User: The target is an ABM domain-containing protein from Adhaeribacter: MTKQVQYTVELTIAPGKIEEFRKMMQSFLEAIQSQEPDTNAFQIYLNEAESKAYLVEWFQHSEAVLAHFANVGPMLPELLAIAPITRFEVFGNLSKEAEEAVKALGATILPYHAGFIRE
The starting antibody Fv is: VH: EVQLVESGGGLVQPGGSLRLSCAASGFVASYSVIHWVRQAPGKGLEWVASIQRRSGRTYYADSVKGRFTISADTSKNTAYLQMNSLRAEDTAVYYCARRAFYIPDFTSNVYWGQGTLVTVSS VL: DIQMTQSPSSLSASVGDRVTITCRASQSIPFYLAWYQQKPGKAPKLLIYSLDKLQSGVPSRFSGSRSGTDFTLTISSLQPEDFATYYCQQENLKPWTFGQGTKVEIK

Folding the sequences together gives this model.
Amino acid sequence: MTKQVQYTVELTIAPGKIEEFRKMMQSFLEAIQSQEPDTNAFQIYLNEAESKAYLVEWFQHSEAVLAHFANVGPMLPELLAIAPITRFEVFGNLSKEAEEAVKALGATILPYHAGFIRE
Amino acid sequence: EVQLVESGGGLVQPGGSLRLSCAASGFVASYSVIHWVRQAPGKGLEWVASIQRRSGRTYYADSVKGRFTISADTSKNTAYLQMNSLRAEDTAVYYCARRAFYIPDFTSNVYWGQGTLVTVSS
Amino acid sequence: DIQMTQSPSSLSASVGDRVTITCRASQSIPFYLAWYQQKPGKAPKLLIYSLDKLQSGVPSRFSGSRSGTDFTLTISSLQPEDFATYYCQQENLKPWTFGQGTKVEIK
């Protein structure tokens, strides 16, 4: 409950790069699904113009966030070259190491206050 | 300088037990996964087990599942492989390897120890 | 299980030769393929990770590539220190597996 971390990432896709972006996202989905048992959700949304992507991600805990970055991190420079991060908001209470990781990518961290998740 | 040192190998009879240790020094990483990889004499490399340092999630090769247990002591920067019900085919040099991820630049390194020999024979 | 079939099992080459080693996966893998070098009596050394990423400190004569389920390690100009055994490894699905190795010998 309070250990879970969610975040949203807005990526701005460079002009003419939508097909390359789609191919990269397919590879990311396959890698995450096969290697990250503690990543509860990885969802990709595009705006109507297909100029921005919104990643909605949900992790069981801070260690899952670190595992995620270790898993896909080698490919992030290539992704960010064609679709830089333009907004990054992280929700939850993170470990020191996970906090450093998301801050390295420019995240705004919003600590848990209260709530519930229906079973 | 990162160093990994394995210990605990030796001669043991079939059905016996050994505990291997992998001590790390000089290690600075945002995240790491610790592996045991073995190599039987004259043979190739075989992955044995892995543990994610912080979460404690473990993975095992089918050939050792139920007999071997990997663990880690974060305070001592040391990983262990408890080997029970040893068989002749477990005879190998056992390497400890650590994949470390450095998150600001999202790079990884893999560090290997020098190996420790386990011999299982009557 | 993903099986990794490595070829050739051995080859002979001279200094300066271009050397190619192939690894074929029994299933598709996205980018979790690594290449290791091992010399006798030594631990394996990582050369290439994530298909084609060169490990820090590894000479640029080493490169990795993929065509479908075939993965290739290339040494563009073989050097005396490159005579060793080479392994591919996949980490895409558990259990993680190595190829059986390719021994590169001096001709």
Where do they meet?

Advisor: On a mostly helical face. I number each chain sequentially, marking antibody residues HC (heavy chain) or LC (light chain); unmarked residues are the target's. The HC covers a largely nonpolar patch around Leu66, Phe69 and Ala70, with salt bridges to Asp38 and Glu97. The LC reaches Ala31, Gln35, Asn71 and Met75. All structures and binding outcomes here are computed, and none has been measured.

User: With the starting design as the reference, which direction does binding move with LC Glu91Thr?

Advisor: Nowhere; the prediction stays flat. The backbone hydrogen bond from LC Glu91 to Gln35 disappears, as does one from LC Tyr32 to the Asn71 backbone, so neither seems essential. The reference stays.

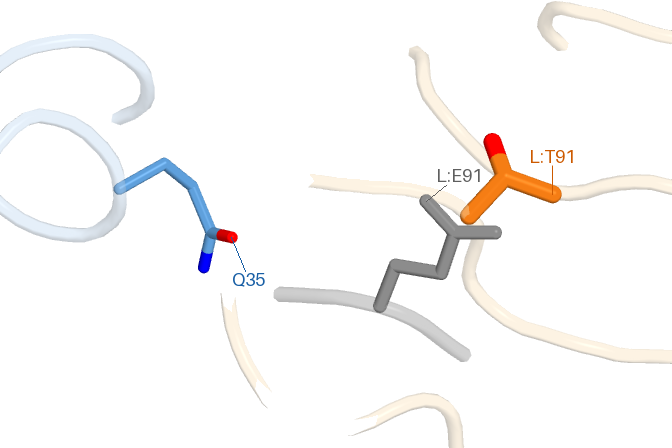
LC Glu91Thr beside Gln35, with the old side chain gray, the new one orange and target residues blue. The close-ups each come from a single predicted structure, whose polar contacts are dashed; the discussion ignores those that don't recur across predictions.

User: Does HC Tyr31Asp impair binding?

Advisor: Yes, predicted binding is severely impaired. HC Tyr31 lies against Leu66, Ala67 and Ala70, whereas the mutant has no reliable pose. A short, charged side chain probably cannot replace the ring's broad cover of this nonpolar surface.

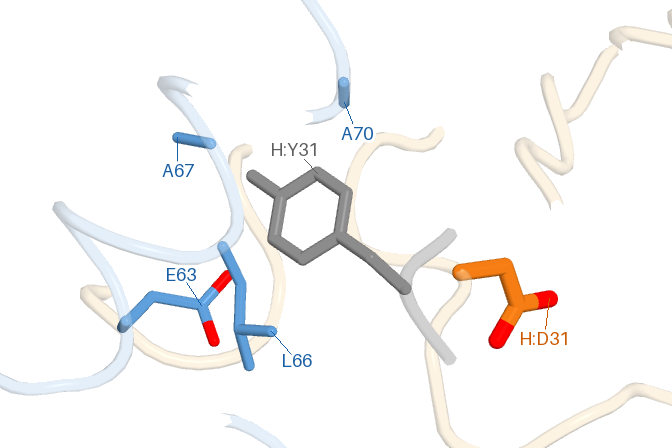
HC Tyr31Asp with Glu63, Leu66, Ala67 and Ala70.

User: Would HC Tyr31Glu/Ser55His/Phe106Val with LC Lys94Ala be a step backward?

Advisor: Yes, predicted binding worsens sharply, leaving no trustworthy pose. In the reference, HC Ser55 touches Glu63, LC Lys94 grazes Ser34 and Gln35, and HC Phe106 sits against Phe69, Gly73, Leu76 and Leu105. Losing both HC Tyr31 and HC Phe106 is a plausible cause, though the four swaps cannot be separated.

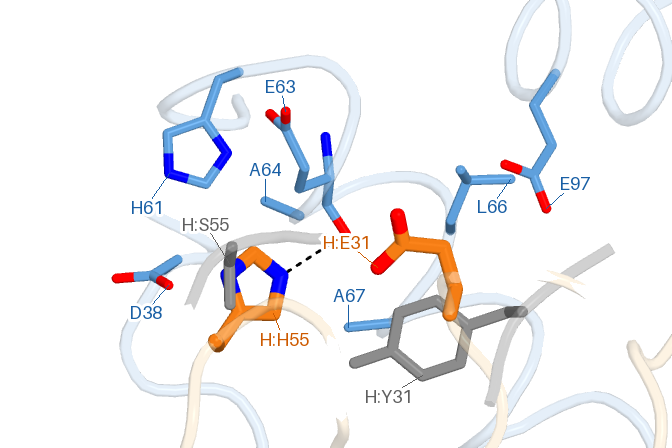
HC Tyr31Glu/Ser55His with Asp38, His61, Glu63, Ala64, Leu66, Ala67 and Glu97.

User: Which way does binding go with HC Ser30Tyr and LC Lys53Asn?

Advisor: Downward, in the prediction. HC Ser30 only brushes Leu66 and Glu97, while LC Lys53 forms a salt bridge with Glu78. Added bulk or lost charge could be responsible, but the mutant's pose is too uncertain to tell.

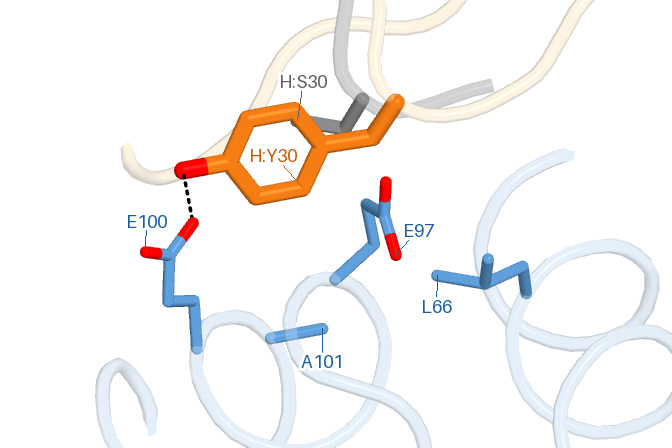
HC Ser30Tyr near Leu66, Glu97, Glu100 and Ala101.

User: Does HC Tyr59Arg/Ile103Leu with LC Tyr49Pro/Leu93Tyr impair binding?

Advisor: Yes, heavily, by the prediction, and no dependable pose emerges. HC Ile103 rests on Phe69 and Ala101; the other three hardly reach the target. Proline at LC 49 might distort the framework, but that is a guess.

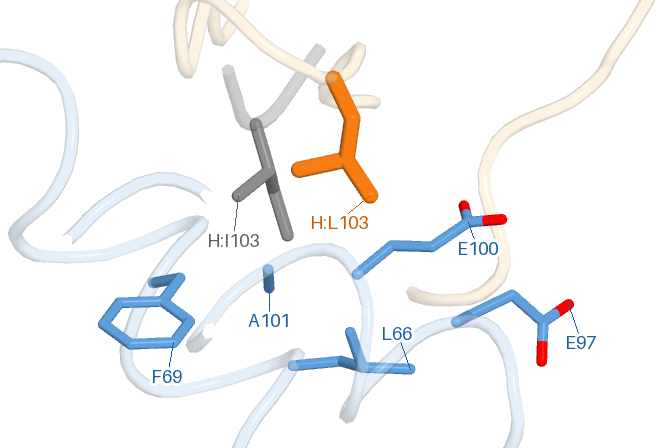
HC Ile103Leu among Leu66, Phe69, Glu97, Glu100 and Ala101.

User: Would HC Arg54Ala set the binder back?

Advisor: No, computationally it is more like standing still. Alanine gives up the salt bridge to Glu97 but still touches Glu63, and LC Leu93 gains contact with Gln35. The bridge may be worth little because water competes for both charges. The reference is still the starting design.

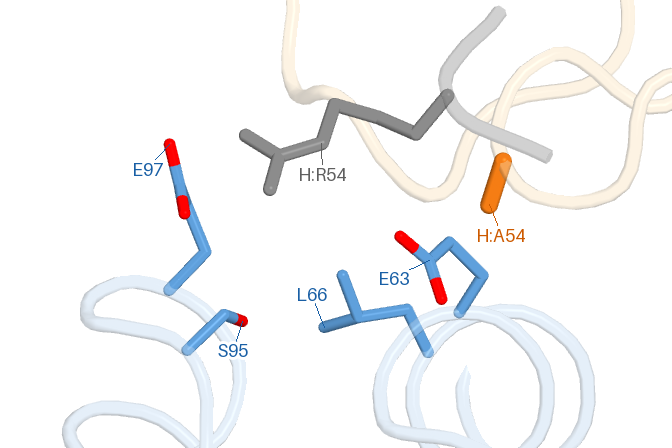
HC Arg54Ala with Glu63, Leu66, Ser95 and Glu97.

User: Where does binding go with HC Tyr31Val/Phe106His and LC Tyr49Phe?

Advisor: Steeply downward in the model, with no convincing pose. LC Tyr49 merely skims Pro74, so I suspect the HC swaps: valine has less reach than tyrosine, and histidine is more polar than the phenylalanine that fits against Leu76 and Leu105.

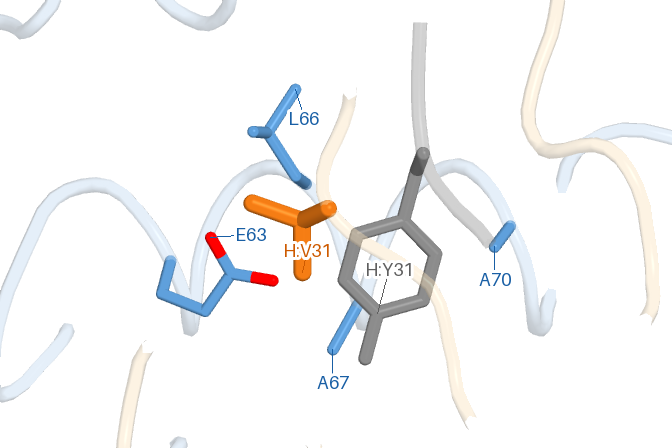
HC Tyr31Val laid onto the reference pose, with Glu63, Leu66, Ala67 and Ala70.

User: Does LC Phe31Trp impair binding?

Advisor: No, it improves predicted binding. Tryptophan keeps phenylalanine's contacts with Ser27, Ala31 and Met75, adds Phe28 and Val72, and hydrogen-bonds to the Asn71 backbone. LC Tyr32 shifts its bond from that backbone to Ala31's. The larger ring apparently fills the space between helices better while supplying an NH donor. This mutant becomes the reference.

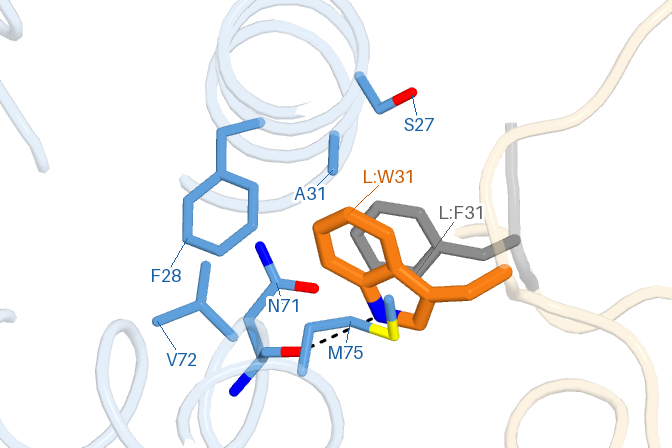
LC Phe31Trp among Ser27, Phe28, Ala31, Asn71, Val72 and Met75.

User: Would HC Ile103Pro with LC Lys94Arg be a step backward?

Advisor: No, a predicted step forward, and both carry over. Proline keeps isoleucine's contact with Ala101 and may stiffen the loop, while HC Phe101 gains Leu66. Where lysine had no stable contact, LC Arg94 hydrogen-bonds to the Ser34 backbone, lies against Gln35 and bonds to it through its own backbone. LC Tyr32 loses its bonds to Ala31 and Asn71. Either swap could account for the gain.

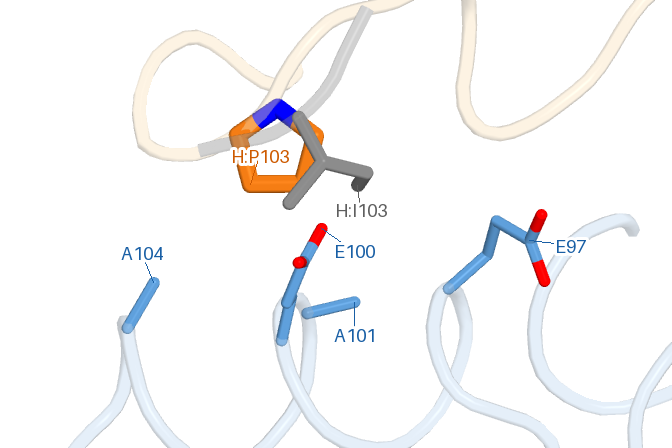
HC Ile103Pro with Glu97, Glu100, Ala101 and Ala104.

User: Which direction does binding move with HC Tyr31Ile/Phe106Met?

Advisor: Far downward, as modelled. Isoleucine only grazes Glu63, Leu66 and Ala70, which tyrosine covered. Methionine leaves phenylalanine's pocket around Phe69, Leu76 and Leu105 for Pro77 and Leu80. Hydrogen bonds to the Ser34, Ala70 and Asn71 backbones also vanish. Being nonpolar seems insufficient at one or both positions; ring shape probably matters.

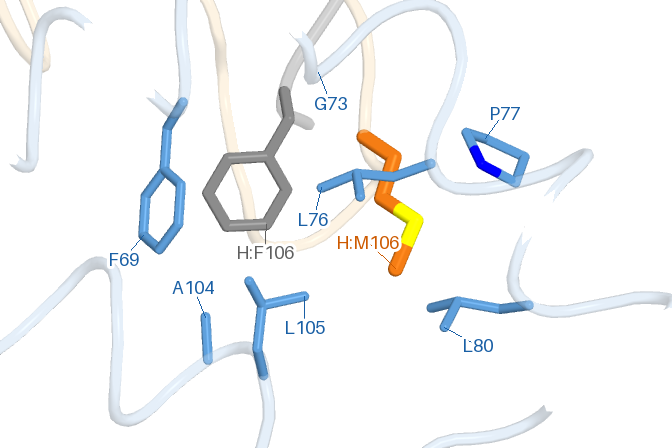
HC Phe106Met with Phe69, Gly73, Leu76, Pro77, Leu80, Ala104 and Leu105.

User: Does HC Ser30Leu/Phe106Asp with LC Ser50Pro hurt binding?

Advisor: Yes, the predicted loss is large, and the pose becomes uncertain. Both serines are peripheral, HC Ser30 by Leu66 and Glu97, LC Ser50 by Pro74. The likeliest cause is trading HC Phe106 for a charge that its hydrophobic pocket would accommodate poorly.

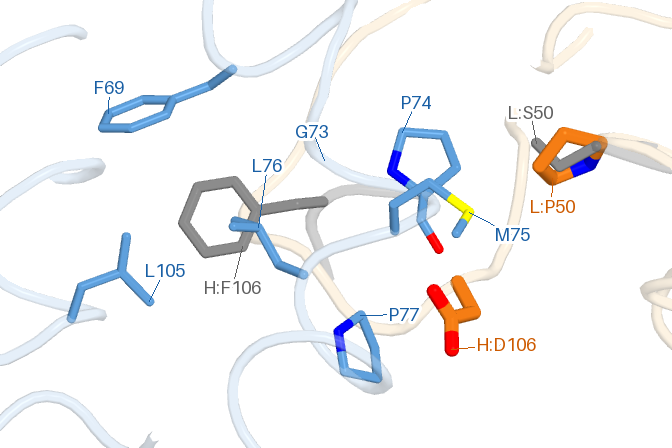
HC Phe106Asp and LC Ser50Pro laid onto the reference pose, with Phe69, Gly73, Pro74, Met75, Leu76, Pro77 and Leu105.

User: Would HC Ser30Ala/Tyr31Lys be a step backward?

Advisor: Yes, a long one in the prediction, with no settled pose. HC Ser30 has little contact to lose, which points toward HC Tyr31. Lysine might seem to suit nearby Glu63, but presumably cannot cover Leu66, Ala67 and Ala70 as the ring does.

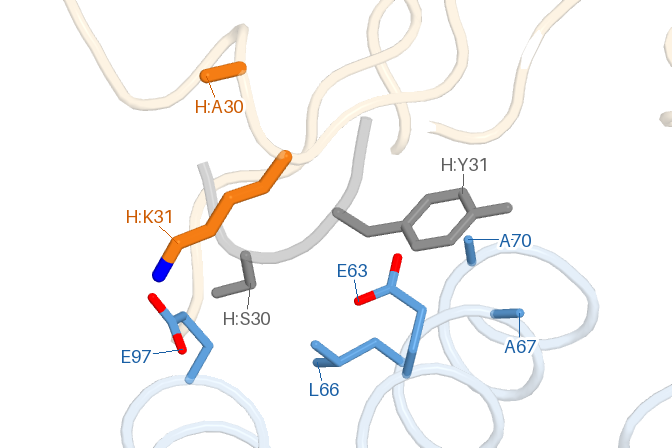
HC Ser30Ala/Tyr31Lys laid onto the reference pose, with Glu63, Leu66, Ala67, Ala70 and Glu97.

User: Which way does binding move with HC Ala29Asp/Arg57Tyr/Pro104Ala and LC Tyr32Lys?

Advisor: Upward, by the prediction, and all four join the reference. HC Tyr57 replaces arginine's salt bridge to Asp38 with packing and a hydrogen bond, while retaining Pro37. LC Lys32 hydrogen-bonds to Gln35 and Asn71, where tyrosine just leaned on Gln35. HC Pro103 gains Leu66 and Glu97, though HC Phe101 loses Leu66. HC Ala104 remains marginal, and HC Asp29 brings a like charge near Glu97, so some swaps may be passengers.

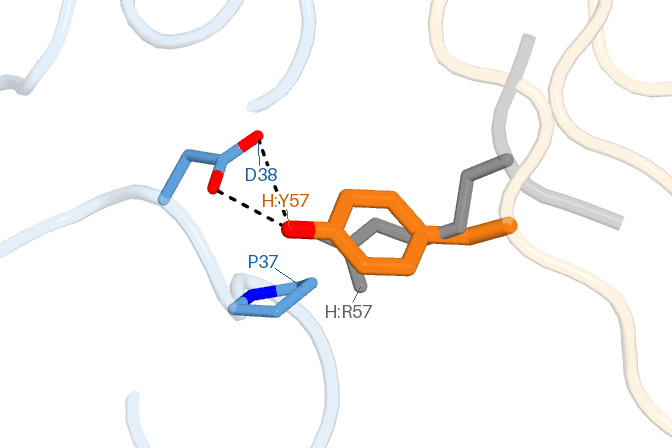
HC Arg57Tyr with Pro37 and Asp38.

User: Does HC Arg99Phe/Ser108Asn with LC Pro95Thr impair binding?

Advisor: No, predicted binding improves, making this the reference. None of the replaced residues holds a lasting contact. Now HC Phe99 rests on Ala70 and HC Asn108 hydrogen-bonds to its backbone, while LC Thr95 stays off the target. LC Lys32 gains a bond to the Asn71 backbone as several LC bonds to Gln35 disappear. Engaging both the methyl group and backbone of Ala70 plausibly helps, though no swap is isolated.

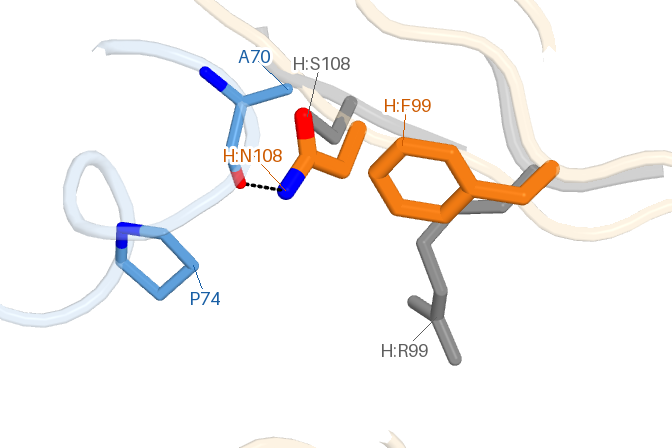
HC Arg99Phe/Ser108Asn with Ala70 and Pro74.

User: Would HC Arg53Leu/Arg54Tyr be a step backward?

Advisor: Yes, predicted binding worsens. HC 53 has no firm contact either way. HC Tyr54 touches Glu63 and Leu66 but forfeits arginine's salt bridges to Glu63 and Glu97. Since alanine is tolerated there in the starting design, lost charge may not be the whole explanation. The ring could disturb its neighbors, as HC Tyr31 loses Glu63 and HC Tyr57 loses Pro37, or HC Arg53 may support the loop.

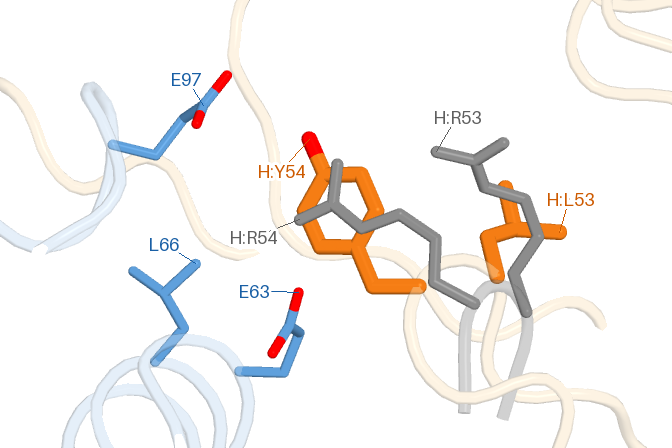
HC Arg53Leu/Arg54Tyr with Glu63, Leu66 and Glu97.

User: Which direction does binding move with HC Ser30Gly and LC Pro30Leu?

Advisor: Nowhere much, in the prediction. Glycine, like serine, only brushes Glu97. Leucine adds Ser27 to proline's contacts with Glu30 and Ala31, without evident benefit, so the reference stands.

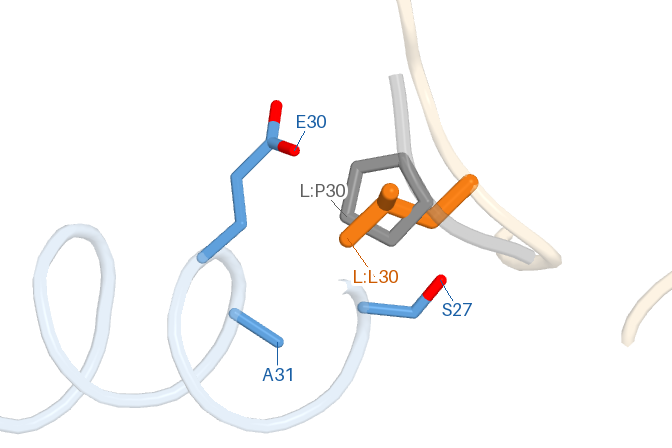
LC Pro30Leu with Ser27, Glu30 and Ala31.

User: Which design is best overall, and what does this target want?

Advisor: The best carries HC Ala29Asp/Arg57Tyr/Arg99Phe/Ile103Pro/Pro104Ala/Ser108Asn and LC Phe31Trp/Tyr32Lys/Lys94Arg/Pro95Thr. It is predicted to bind far better than the start, with a confidently modelled interface: VH: EVQLVESGGGLVQPGGSLRLSCAASGFVDSYSVIHWVRQAPGKGLEWVASIQRRSGYTYYADSVKGRFTISADTSKNTAYLQMNSLRAEDTAVYYCARFAFYPADFTNNVYWGQGTLVTVSS VL: DIQMTQSPSSLSASVGDRVTITCRASQSIPWKLAWYQQKPGKAPKLLIYSLDKLQSGVPSRFSGSRSGTDFTLTISSLQPEDFATYYCQQENLRTWTFGQGTKVEIK

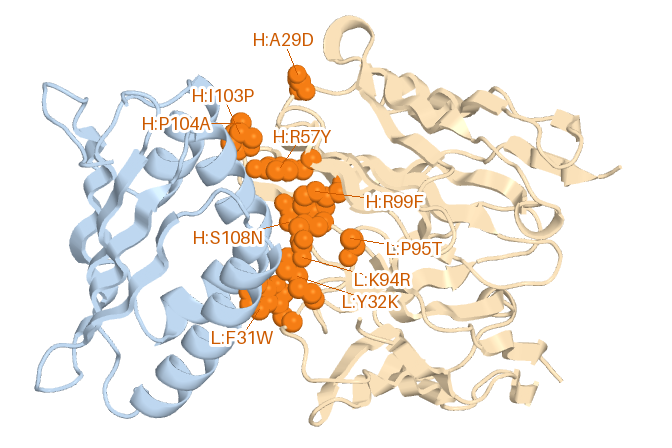
The whole final complex, target pale blue and binder pale orange, with side chains that differ from the start as orange spheres.

The predictions favor aromatic rings on the nonpolar helical surfaces: HC Tyr31 over Leu66, Ala67 and Ala70, HC Phe106 against Phe69, Leu76 and Leu105, and LC Trp31 between Phe28 and Met75. That tryptophan is the only gain traced to a single swap.

Around these, the favored combinations place HC Phe99 and HC Phe101 on Ala70 and a compact HC Pro103 on Ala101. Hydrogen bonds link HC Tyr57 to Asp38, HC Asn108 to Ala70, LC Lys32 to Asn71 and LC Arg94 to Ser34, often through the target's backbone.

The predictions argue against charged or aliphatic replacements at HC 31 and against giving up HC Phe106, although the latter is only changed alongside other swaps. They also discourage HC Leu53 and HC Tyr54 together. Individual salt bridges at the edge appear less important than keeping the central rings in place.